# Reading a nanobody interface on dTTP/UTP pyrophosphatase, one substitution at a time

Let us begin with the surface that our binder came to cover. On dTTP/UTP pyrophosphatase, it was a patch where a helix ran alongside a pair of strands, with loops at the edges. Like many protein surfaces, it offered a mixture of charged side chains, hydrophobic side chains and exposed backbone.

Here is the target: MNREIILASSSPRRVELLKQIGLPFRVFCCEVDETPPPGLNPGQLVELLAERKAAGIAGKVDRGIVLGADTVVVCQGQLLGKPLDAEDAARMLGKLQGGAHEVYTGVALVEAESGRRSVTHEKTVVYFRPLGENEIRRYAATGEPLDKAGAYAVQGLAAVFIHRLEGCYTNVVGLPLARLAVMLKEFGYEVL

And here is the starting nanobody: EVQLVESGGGLVQPGGSLRLSCAASRFKLRVYSMYWVRQAPGKGLEWVSEIQPGDGSTKYPDSVKGRFTISRDNAKNTLYLQMNSLRPEDTAVYYCAAGPLTSYSSSGRLILEYRGQGTLVTVSS

The predicted pose of the binder on its target:
């Protein structure tokens, strides 16, 4: 398949993941309303937001497969967004330390020509070892947490906090590559 | 900015027909689930038709099934509602609306991302 993939995300992590699997693509994203309607569980929420991002771009181009994604972190039933600052990052890490939390990423593909689409999500359970207050503060001070839901990056320095994953690793990074490959195959696009 | 502009409303006698149109600008109809919704005096919004992106499959509530037909012209970026066998209870302001394909609601509410300003349909002797 030789159709163009358009990534509707500015996330450097998603860009790197697509580069990792050798998938040719270009980035084209714009602001969308990320206000969630009430009553959605995390899987539904990330699917809706991924679809909004993909459809918004698909309506602005004539052709291509538009890829949208959205990631949330859930700890003890509470959504954790991006921290406001280093102190907020430390607060979030204090909630995550020594326990389990869930990472959900929604994935949407929209064919711009027809509006044909596929939307799904992936869930991964992440386990942090116990963390001391000084460890948390030193990590928060690196700045690495500030642009990340849940205040950490699994590919970065926070790898030393994570002792187990149950599910897809790339889902925690920001884009579940195995699920994406299956979705693309349904559109007639073979990654390998 | 995204605009949906409805037209074709008016006064019609019971049993009559009207065709509503909705011109979309600054976005493409083909990538959204498109809806006609209506609001009768003193009532909330009521969904009356849906057309899906892609295959163009349609859905209708029982109150209008067999009488109303939604359609779209992707080349003209225009949505239509053909209303036949109109009844006094069809009197309402009719809105063209767009939503995502995935319409979730634990409360049964329809999620709409865009809605026009509406066109009035009055069915009266």
């Amino acid at each position: 398949m030789n159709r163009e993939i358009i990534l509707a995300s500015s996330s450097p992590r998603r860009v790197e993941l697509l580069k990792q699997i050798g998938l040719p693509f270009r980035v084209f994203c714009c602001e969308v309303d990320e206000t969630p309607p009430p009553g959605l569980n995390p899987g539904q929420l990330v699917e809706l937001l991924a679809e909004r991002k993909a459809a918004g771009i698909a309506g602005k181009v004539d052709r291509g497969i538009v890829l949208g994604a959205d990631t949330v972190v859930v700890c003890q039933g509470q959504l954790l967004g991006k921290p406001l600052d280093a102190e907020d990052a430390a607060r979030m890490l204090g909630k995550l330390q020594g326990g389990a939390h869930e990472v959900y990423t929604g994935v949407a593909l929209v064919e711009a020509e027809s509006g044909r689409r596929s939307v799904t999500h992936e869930k991964t359970v992440v386990y942090f070892r116990p963390l001391g207050e000084n460890e948390i503060r030193r990590y928060a001070a690196t700045g690495e947490p500030l642009d990340k839901a849940g205040a950490y990056a699994v590919q970065g320095l926070a790898a030393v906090f994570i002792h187990r994953l149950e599910g897809c690793y790339t889902n925690v990074v920001g884009l579940p590559l195995a699920r994406l490959a299956v979705m693309l195959k349904e559109f007639g696009y073979e990654v390998l | 900015e995204v605009q949906l502009v409805e037209s074709g409303g008016g006064l019609v006698q019971p049993g009559g027909s009207l065709r509503l149109s909705c011109a979309a600008s600054r976005f493409k109809l083909r990538v959204y689930s498109m809806y006609w919704v209506r609001q009768a005096p003193g009532k909330g919004l009521e969904w009356v038709s849906e057309i899906q992106p892609g295959d163009g499959s349609t859905k209708y509530p029982d109150s209008v099934k067999g009488r109303f037909t939604i359609s779209r012209d992707n080349a003209k970026n225009t949505l239509y509602l053909q209303m036949n066998s109109l009844r006094p209870e069809d009197t309402a302001v009719y809105y063209c609306a767009a939503g995502p394909l995935t319409s979730y609601s634990s409360s049964g509410r329809l999620i709409l991302e865009y809605r026009g300003q509406g066109t009035l349909v009055t069915v009266s002797s």

Every structure and outcome I will describe came from computation, so treat them as plausible predictions that no experiment has checked.

Each candidate carried one substitution in the nanobody's binding loops, CDR1, CDR2 or CDR3. It was made from the best design so far, which I will call the incumbent, and was then compared with it. At the outset the incumbent was the starting nanobody, which could not be placed on the target with any confidence.

## Candidate 1: G to Q at position 54

We begin in CDR2, where G to Q at position 54 was disfavored by the calculation. Neither version had a dependable position on the target, so there were no contacts to explain the result. Glycine allows backbone shapes that other residues find costly, and the loop may have needed that freedom. G54 stayed.

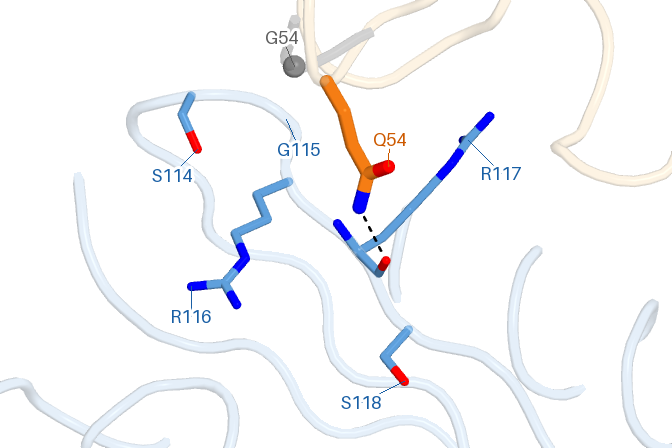
G to Q at binder position 54, with the old residue in gray, the new one in orange, and target residues S114 through S118 in blue. Only one of the repeated predictions is pictured each time, with dashes for its possible hydrogen bonds; the text counts only contacts that most of the models share.

## Candidate 2: R to N at position 30

In CDR1, R to N at position 30 ranked lower than the incumbent. A long, positively charged side chain had become a short, neutral amide. The loss of reach or charge may have mattered, but with the binding geometry unresolved before and after, I cannot say which. The arginine was kept.

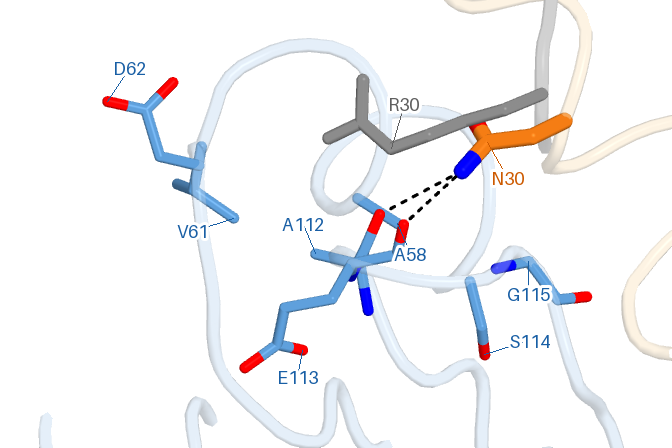
R to N at binder position 30, shown with target residues including D62, A112 and E113.

## Candidate 3: R to H at position 109

Over in CDR3, R to H at position 109 was predicted to be neutral. The nanobody still had no settled placement. Histidine is shorter than arginine and mostly uncharged, which suggested that little depended on length or charge here at this stage. The starting design remained the incumbent.

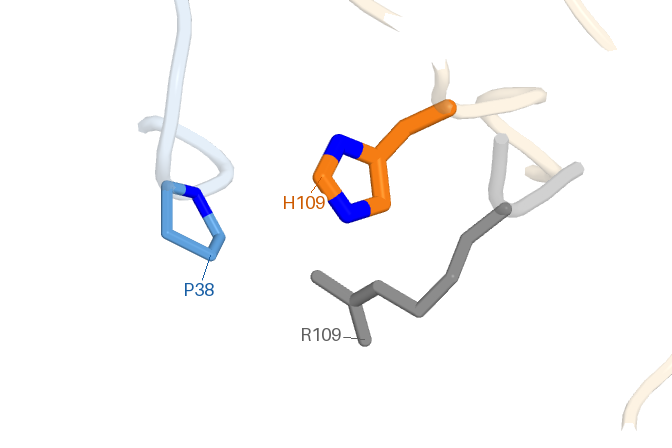
R to H at binder position 109, shown with target residue P38.

## Candidate 4: E to Q at position 113

The calculation disfavored E to Q at position 113 of the binder, also in CDR3. This substitution preserved the shape of the side chain almost exactly while removing its negative charge. We might infer that the charge was useful, although neither complex was reliable enough to identify a partner for it. The glutamate remained.

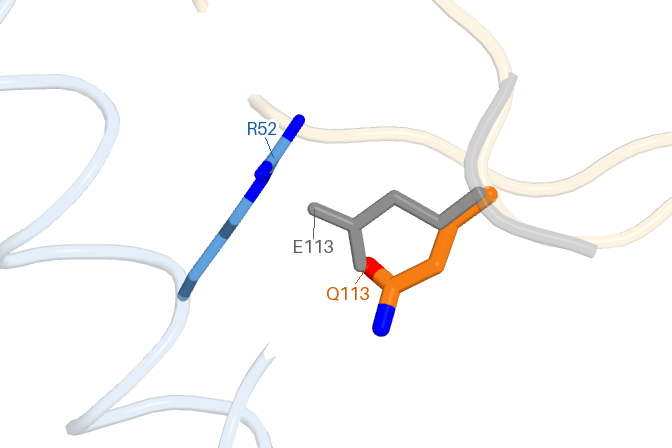
E to Q at binder position 113, shown with target residue R52.

## Candidate 5: S to F at position 105

Staying in CDR3, S to F at position 105 was predicted to be beneficial. With an aromatic ring in place of a small hydroxyl, the nanobody now took up a definite position on the target.

You might expect the ring to have found a pocket, yet F105 made no consistent contact with the target in this candidate. Its own contacts therefore did not explain the gain, and an effect on the shape of the loop is only a possibility. F105 was carried forward in the new incumbent.

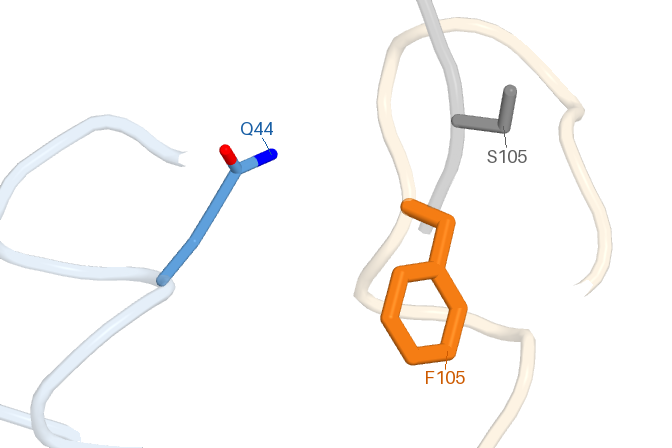
S to F at binder position 105, shown with target residue Q44 and with the old binder overlaid on the new pose.

## Candidate 6: P to R at position 100

With P to R at position 100, in CDR3, the design ranked far lower. The incumbent's proline had rested against L48 on the target helix, whereas with arginine the whole complex became uncertain. A long, charged side chain was plausibly a poor match for a spot beside a hydrophobic leucine. The substitution was dropped.

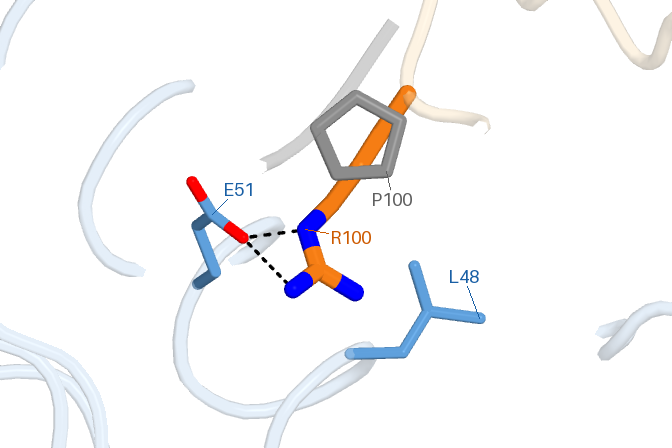
P to R at binder position 100, shown with target residues L48 and E51.

## Candidate 7: I to M at position 111

Further along CDR3, I to M at position 111 was expected to reduce affinity. I111 had leaned on P37 in a target loop, and the methionine version could no longer be docked reliably. Both side chains are hydrophobic and similar in size, so shape was the likelier issue: branched isoleucine may have presented a firmer surface to the proline ring than flexible methionine did. I111 was retained.

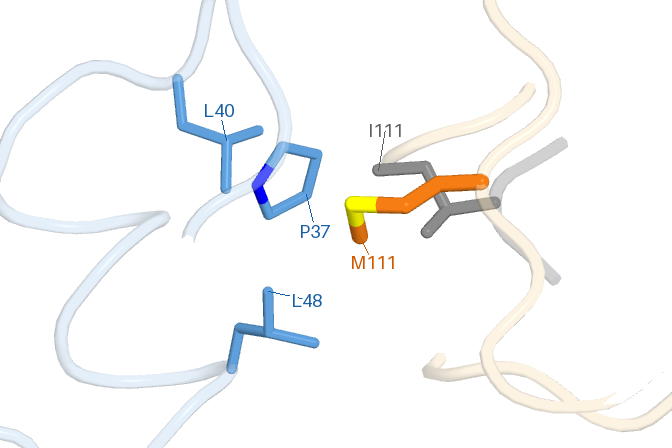
I to M at binder position 111, shown with target residues P37, L40 and L48.

## Candidate 8: P to E at position 53

Back in CDR2, P to E at position 53 was predicted to be deleterious. The proline had sat against G115 and R117 on a target strand. A glutamate near that arginine might sound attractive, but no trustworthy binding arrangement emerged. My reading is that the compact ring, or its restraint on the loop backbone, was worth more than a possible charge pair. The incumbent stood.

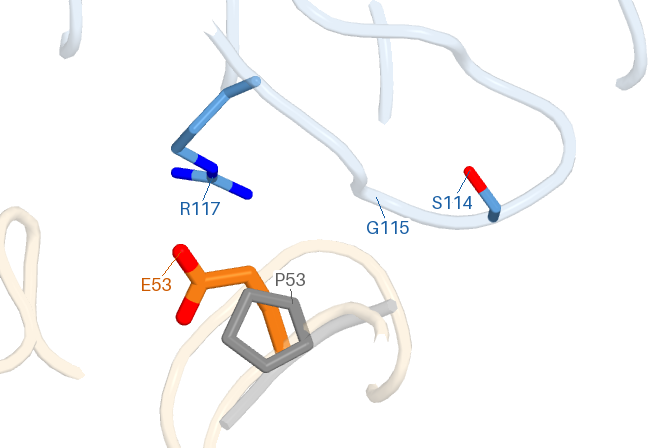
P to E at binder position 53, shown with target residues S114, G115 and R117.

## Candidate 9: L to D at position 101

In CDR3, L to D at position 101 was strongly disfavored by the calculation. The leucine had touched target R117 and V119, while its backbone formed a hydrogen bond to target E51. With aspartate, the nanobody lost its well-defined placement. This particular incumbent may have depended on the leucine's hydrophobic packing to keep the loop seated, and the candidate was set aside.

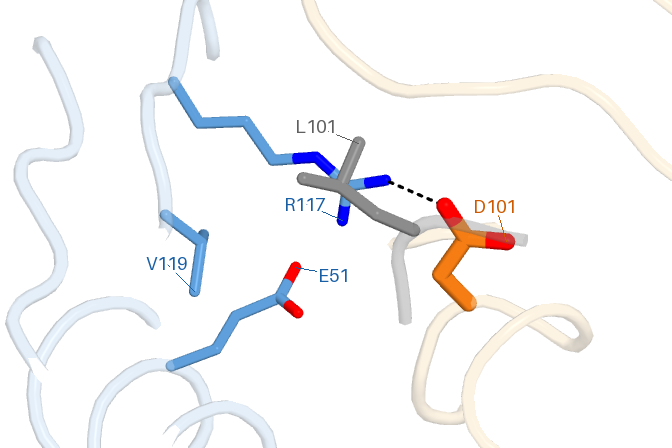
L to D at binder position 101, shown with target residues E51, R117 and V119.

## Candidate 10: Y to P at position 32

Y to P at position 32, in CDR1, ranked lower. The tyrosine had covered A55 on the target helix, and without it the binding mode was unclear. A small alanine leaves room for a broad ring to lie against a helix. Proline probably could not fill that space, and may also have bent the loop. Y32 stayed.

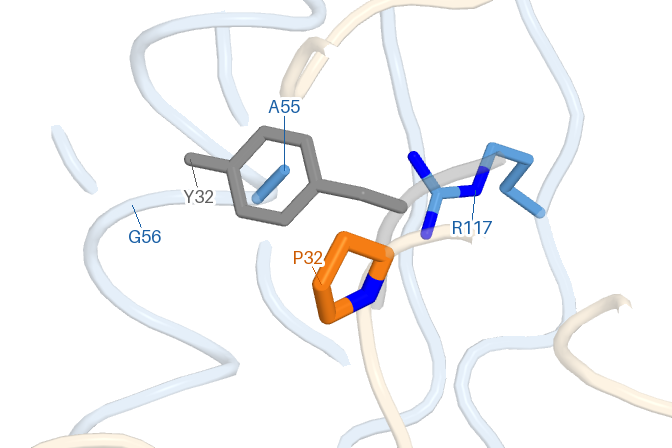
Y to P at binder position 32, shown with target residues A55, G56 and R117.

## Candidate 11: P to L at position 100

Returning to CDR3, P to L at position 100 was strongly favored by the calculation. Where proline had touched target L48, leucine lay against target E51 and R52. Nearby, binder T102 gained packing against target L48 and V119.

Why would leucine suit two charged residues? Glutamate and arginine carry their charges at the ends of hydrocarbon stems, and a nonpolar side chain can nestle against those stems. Removing proline may also have let the backbone bring T102 closer. This candidate became the incumbent, carrying L100 and F105.

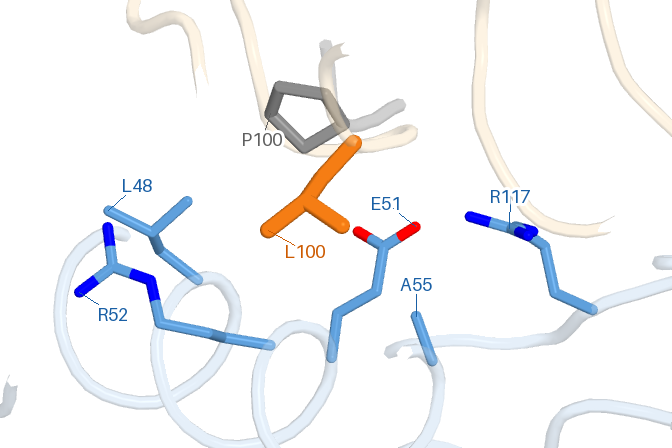
P to L at binder position 100, shown with target residues including L48, E51 and R52.

## Candidate 12: L to A at position 100

At the same site, L to A at position 100 was expected to reduce affinity sharply. Alanine still touched target E51 but no longer reached R52. The backbone hydrogen bond from binder L101 to target E51 disappeared, as did the packing of binder T102 against target E47 and L48.

So merely being rid of proline did not appear sufficient. Taken together, proline, arginine, leucine and alanine suggested that this position needed a sizeable nonpolar side chain, which in turn steadied its neighbors. L100 was kept.

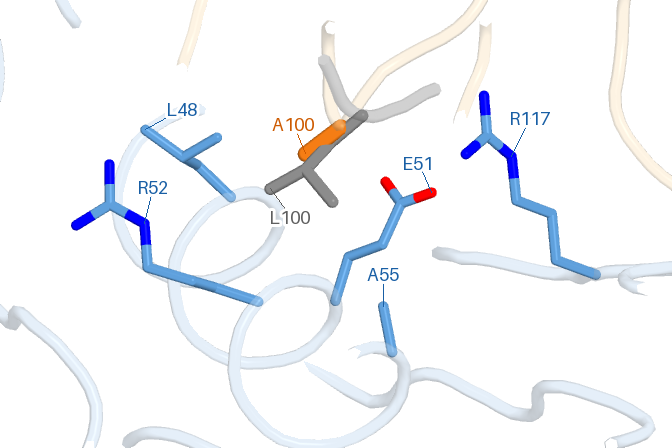
L to A at binder position 100, shown with target residues including L48, E51 and R52.

## Candidate 13: L to D at position 101

Now made beside L100, L to D at position 101 ranked higher than the incumbent. Aspartate did just what leucine had been doing, keeping the backbone hydrogen bond to target E51 and the packing against target R117. The contacts thus left the gain unexplained. A negative charge near the arginine may have helped, although no salt bridge was seen.

Recall that this very substitution had been strongly disfavored when position 100 was proline. Since then, binder T102 had taken over the contact with target V119, perhaps making the leucine at 101 dispensable. D101 joined L100 and F105 in the new incumbent.

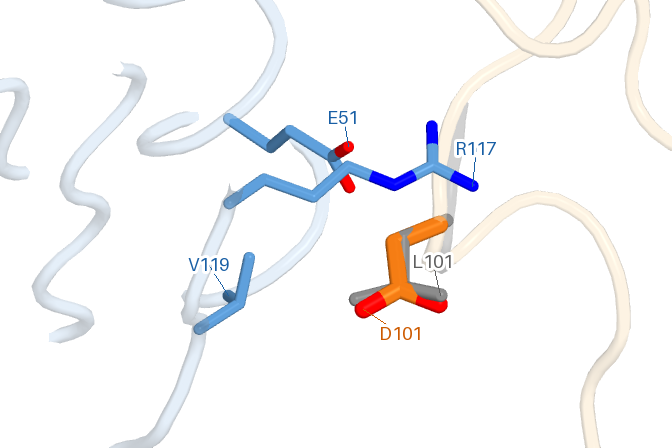
L to D at position 101 of the binder, drawn alongside target residues E51, R117 and V119.

## Candidate 14: S to R at position 103

S to R at position 103, in CDR3, was predicted to be deleterious. Serine had had no lasting contact with the target, while arginine formed a salt bridge with target E47. Binder V31 also reached target G59, and binder L100 gained packing against target L48 and a backbone hydrogen bond to target R117.

But there was a price. Binder K28 lost its salt bridge with target D62, binder R30 its hydrogen bond to the backbone of target E113, and binder D101 its backbone hydrogen bond to target E51. The new charge pair apparently shifted the nanobody away from more valuable interactions. S103 remained.

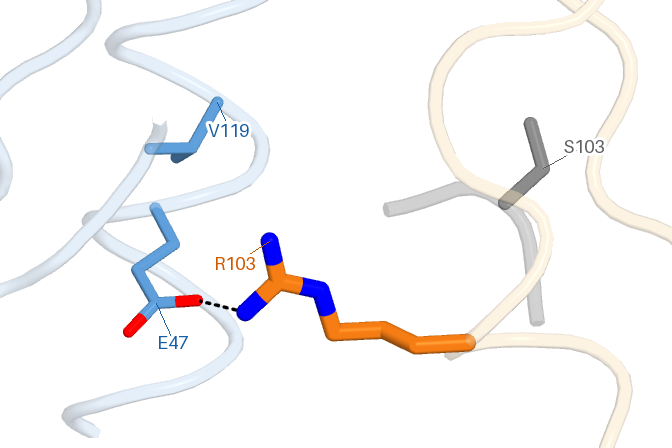
S to R at binder position 103, shown with target residues E47 and V119 and with the old binder overlaid on the new pose.

## Candidate 15: Q to K at position 52

The calculation disfavored Q to K at position 52, in CDR2. Glutamine had formed a hydrogen bond to target R117, and lysine found no regular partner. Binder S33 lost its own hydrogen bond to R117, while binder V31 and F105 parted from target V110 and L40, respectively.

In exchange, V31 gained contact with target G59 and a backbone hydrogen bond to R117, and binder L100 touched target L48. The likely difficulty was that glutamine can accept a hydrogen bond from arginine, whereas lysine cannot and brings a like charge. The incumbent kept Q52.

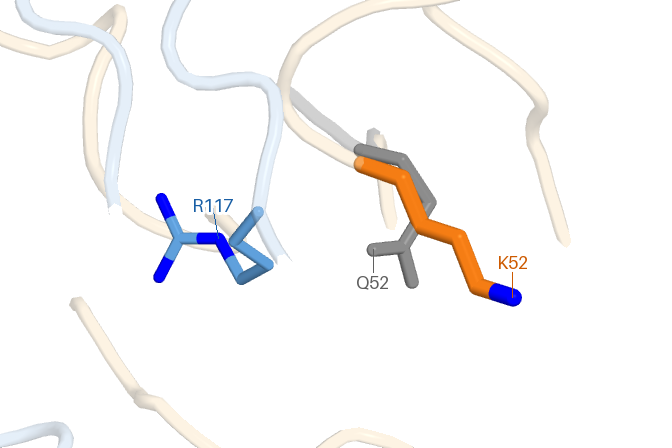
Q to K at binder position 52, shown with target residue R117.

## Candidate 16: Y to I at position 32

In CDR1, Y to I at position 32 ranked lower. Isoleucine did not maintain the tyrosine's contact with target A55 or find another. Binder F27 now met target G56 and G59, and binder L100 met target L48. However, hydrogen bonds were lost across the loops: binder S33 to target R117, the binder G54 backbone to the target S114 backbone, and the binder D101 backbone to target E51. Since neither proline nor isoleucine could stand in for it, the tyrosine's broad ring probably helped position the interface. Y32 was retained.

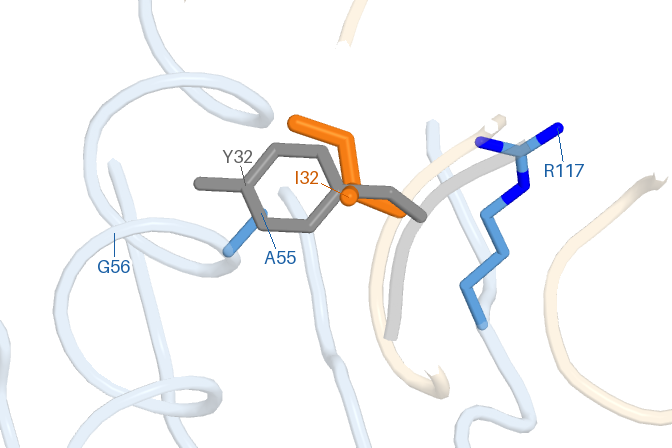
Y to I at binder position 32, shown with target residues A55, G56 and R117.

## The resulting design: S to F at position 105, P to L at position 100 and L to D at position 101

The best design overall was candidate 13. It ranked far higher than the starting nanobody, and its interface was predicted with confidence.

Here is its sequence: EVQLVESGGGLVQPGGSLRLSCAASRFKLRVYSMYWVRQAPGKGLEWVSEIQPGDGSTKYPDSVKGRFTISRDNAKNTLYLQMNSLRPEDTAVYYCAAGLDTSYFSSGRLILEYRGQGTLVTVSS

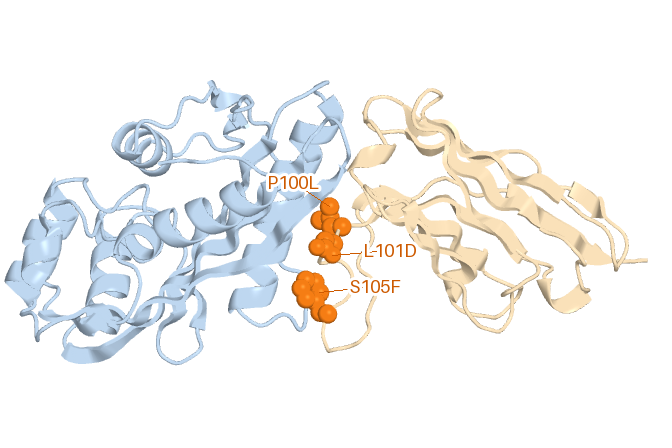
The whole final complex, with the target in pale blue, the binder in pale orange, and the side chains that differ from the start as orange spheres.

## What this target wanted from a binder

Along the target helix, the predictions favored a sizeable nonpolar residue at binder position 100, against target E51 and R52. Binder D101 and T102 both formed hydrogen bonds to E51, with T102 also touching target E47, L48 and V119. Aspartate at 101 was favored only with L100 in place. Elsewhere in CDR3, the preferred residues were aromatic F105, which ended up against target L40 and Q44, branched I111 against target P37 and L40, and acidic E113 in a salt bridge with target R52.

On the strands, target R117 was the hub, forming hydrogen bonds with the binder's neutral polar S33 and Q52 and packing against its P53 and D101. Binder G54 paired backbone to backbone with target S114. In CDR1, aromatic Y32 covered target A55, V31 touched target A58, V110 and G115, K28 paired with target D62, and R30 reached the target backbone at D62, A112 and E113.

As for what to avoid, the predictions went against a tiny or positively charged residue at binder position 100, added positive charge at 52 or 103, and loss of the ring at 32 or 53. They favored preserving the hydrogen bonds around target E51 and R117 over trading them for new contacts, even when the new contact was a salt bridge.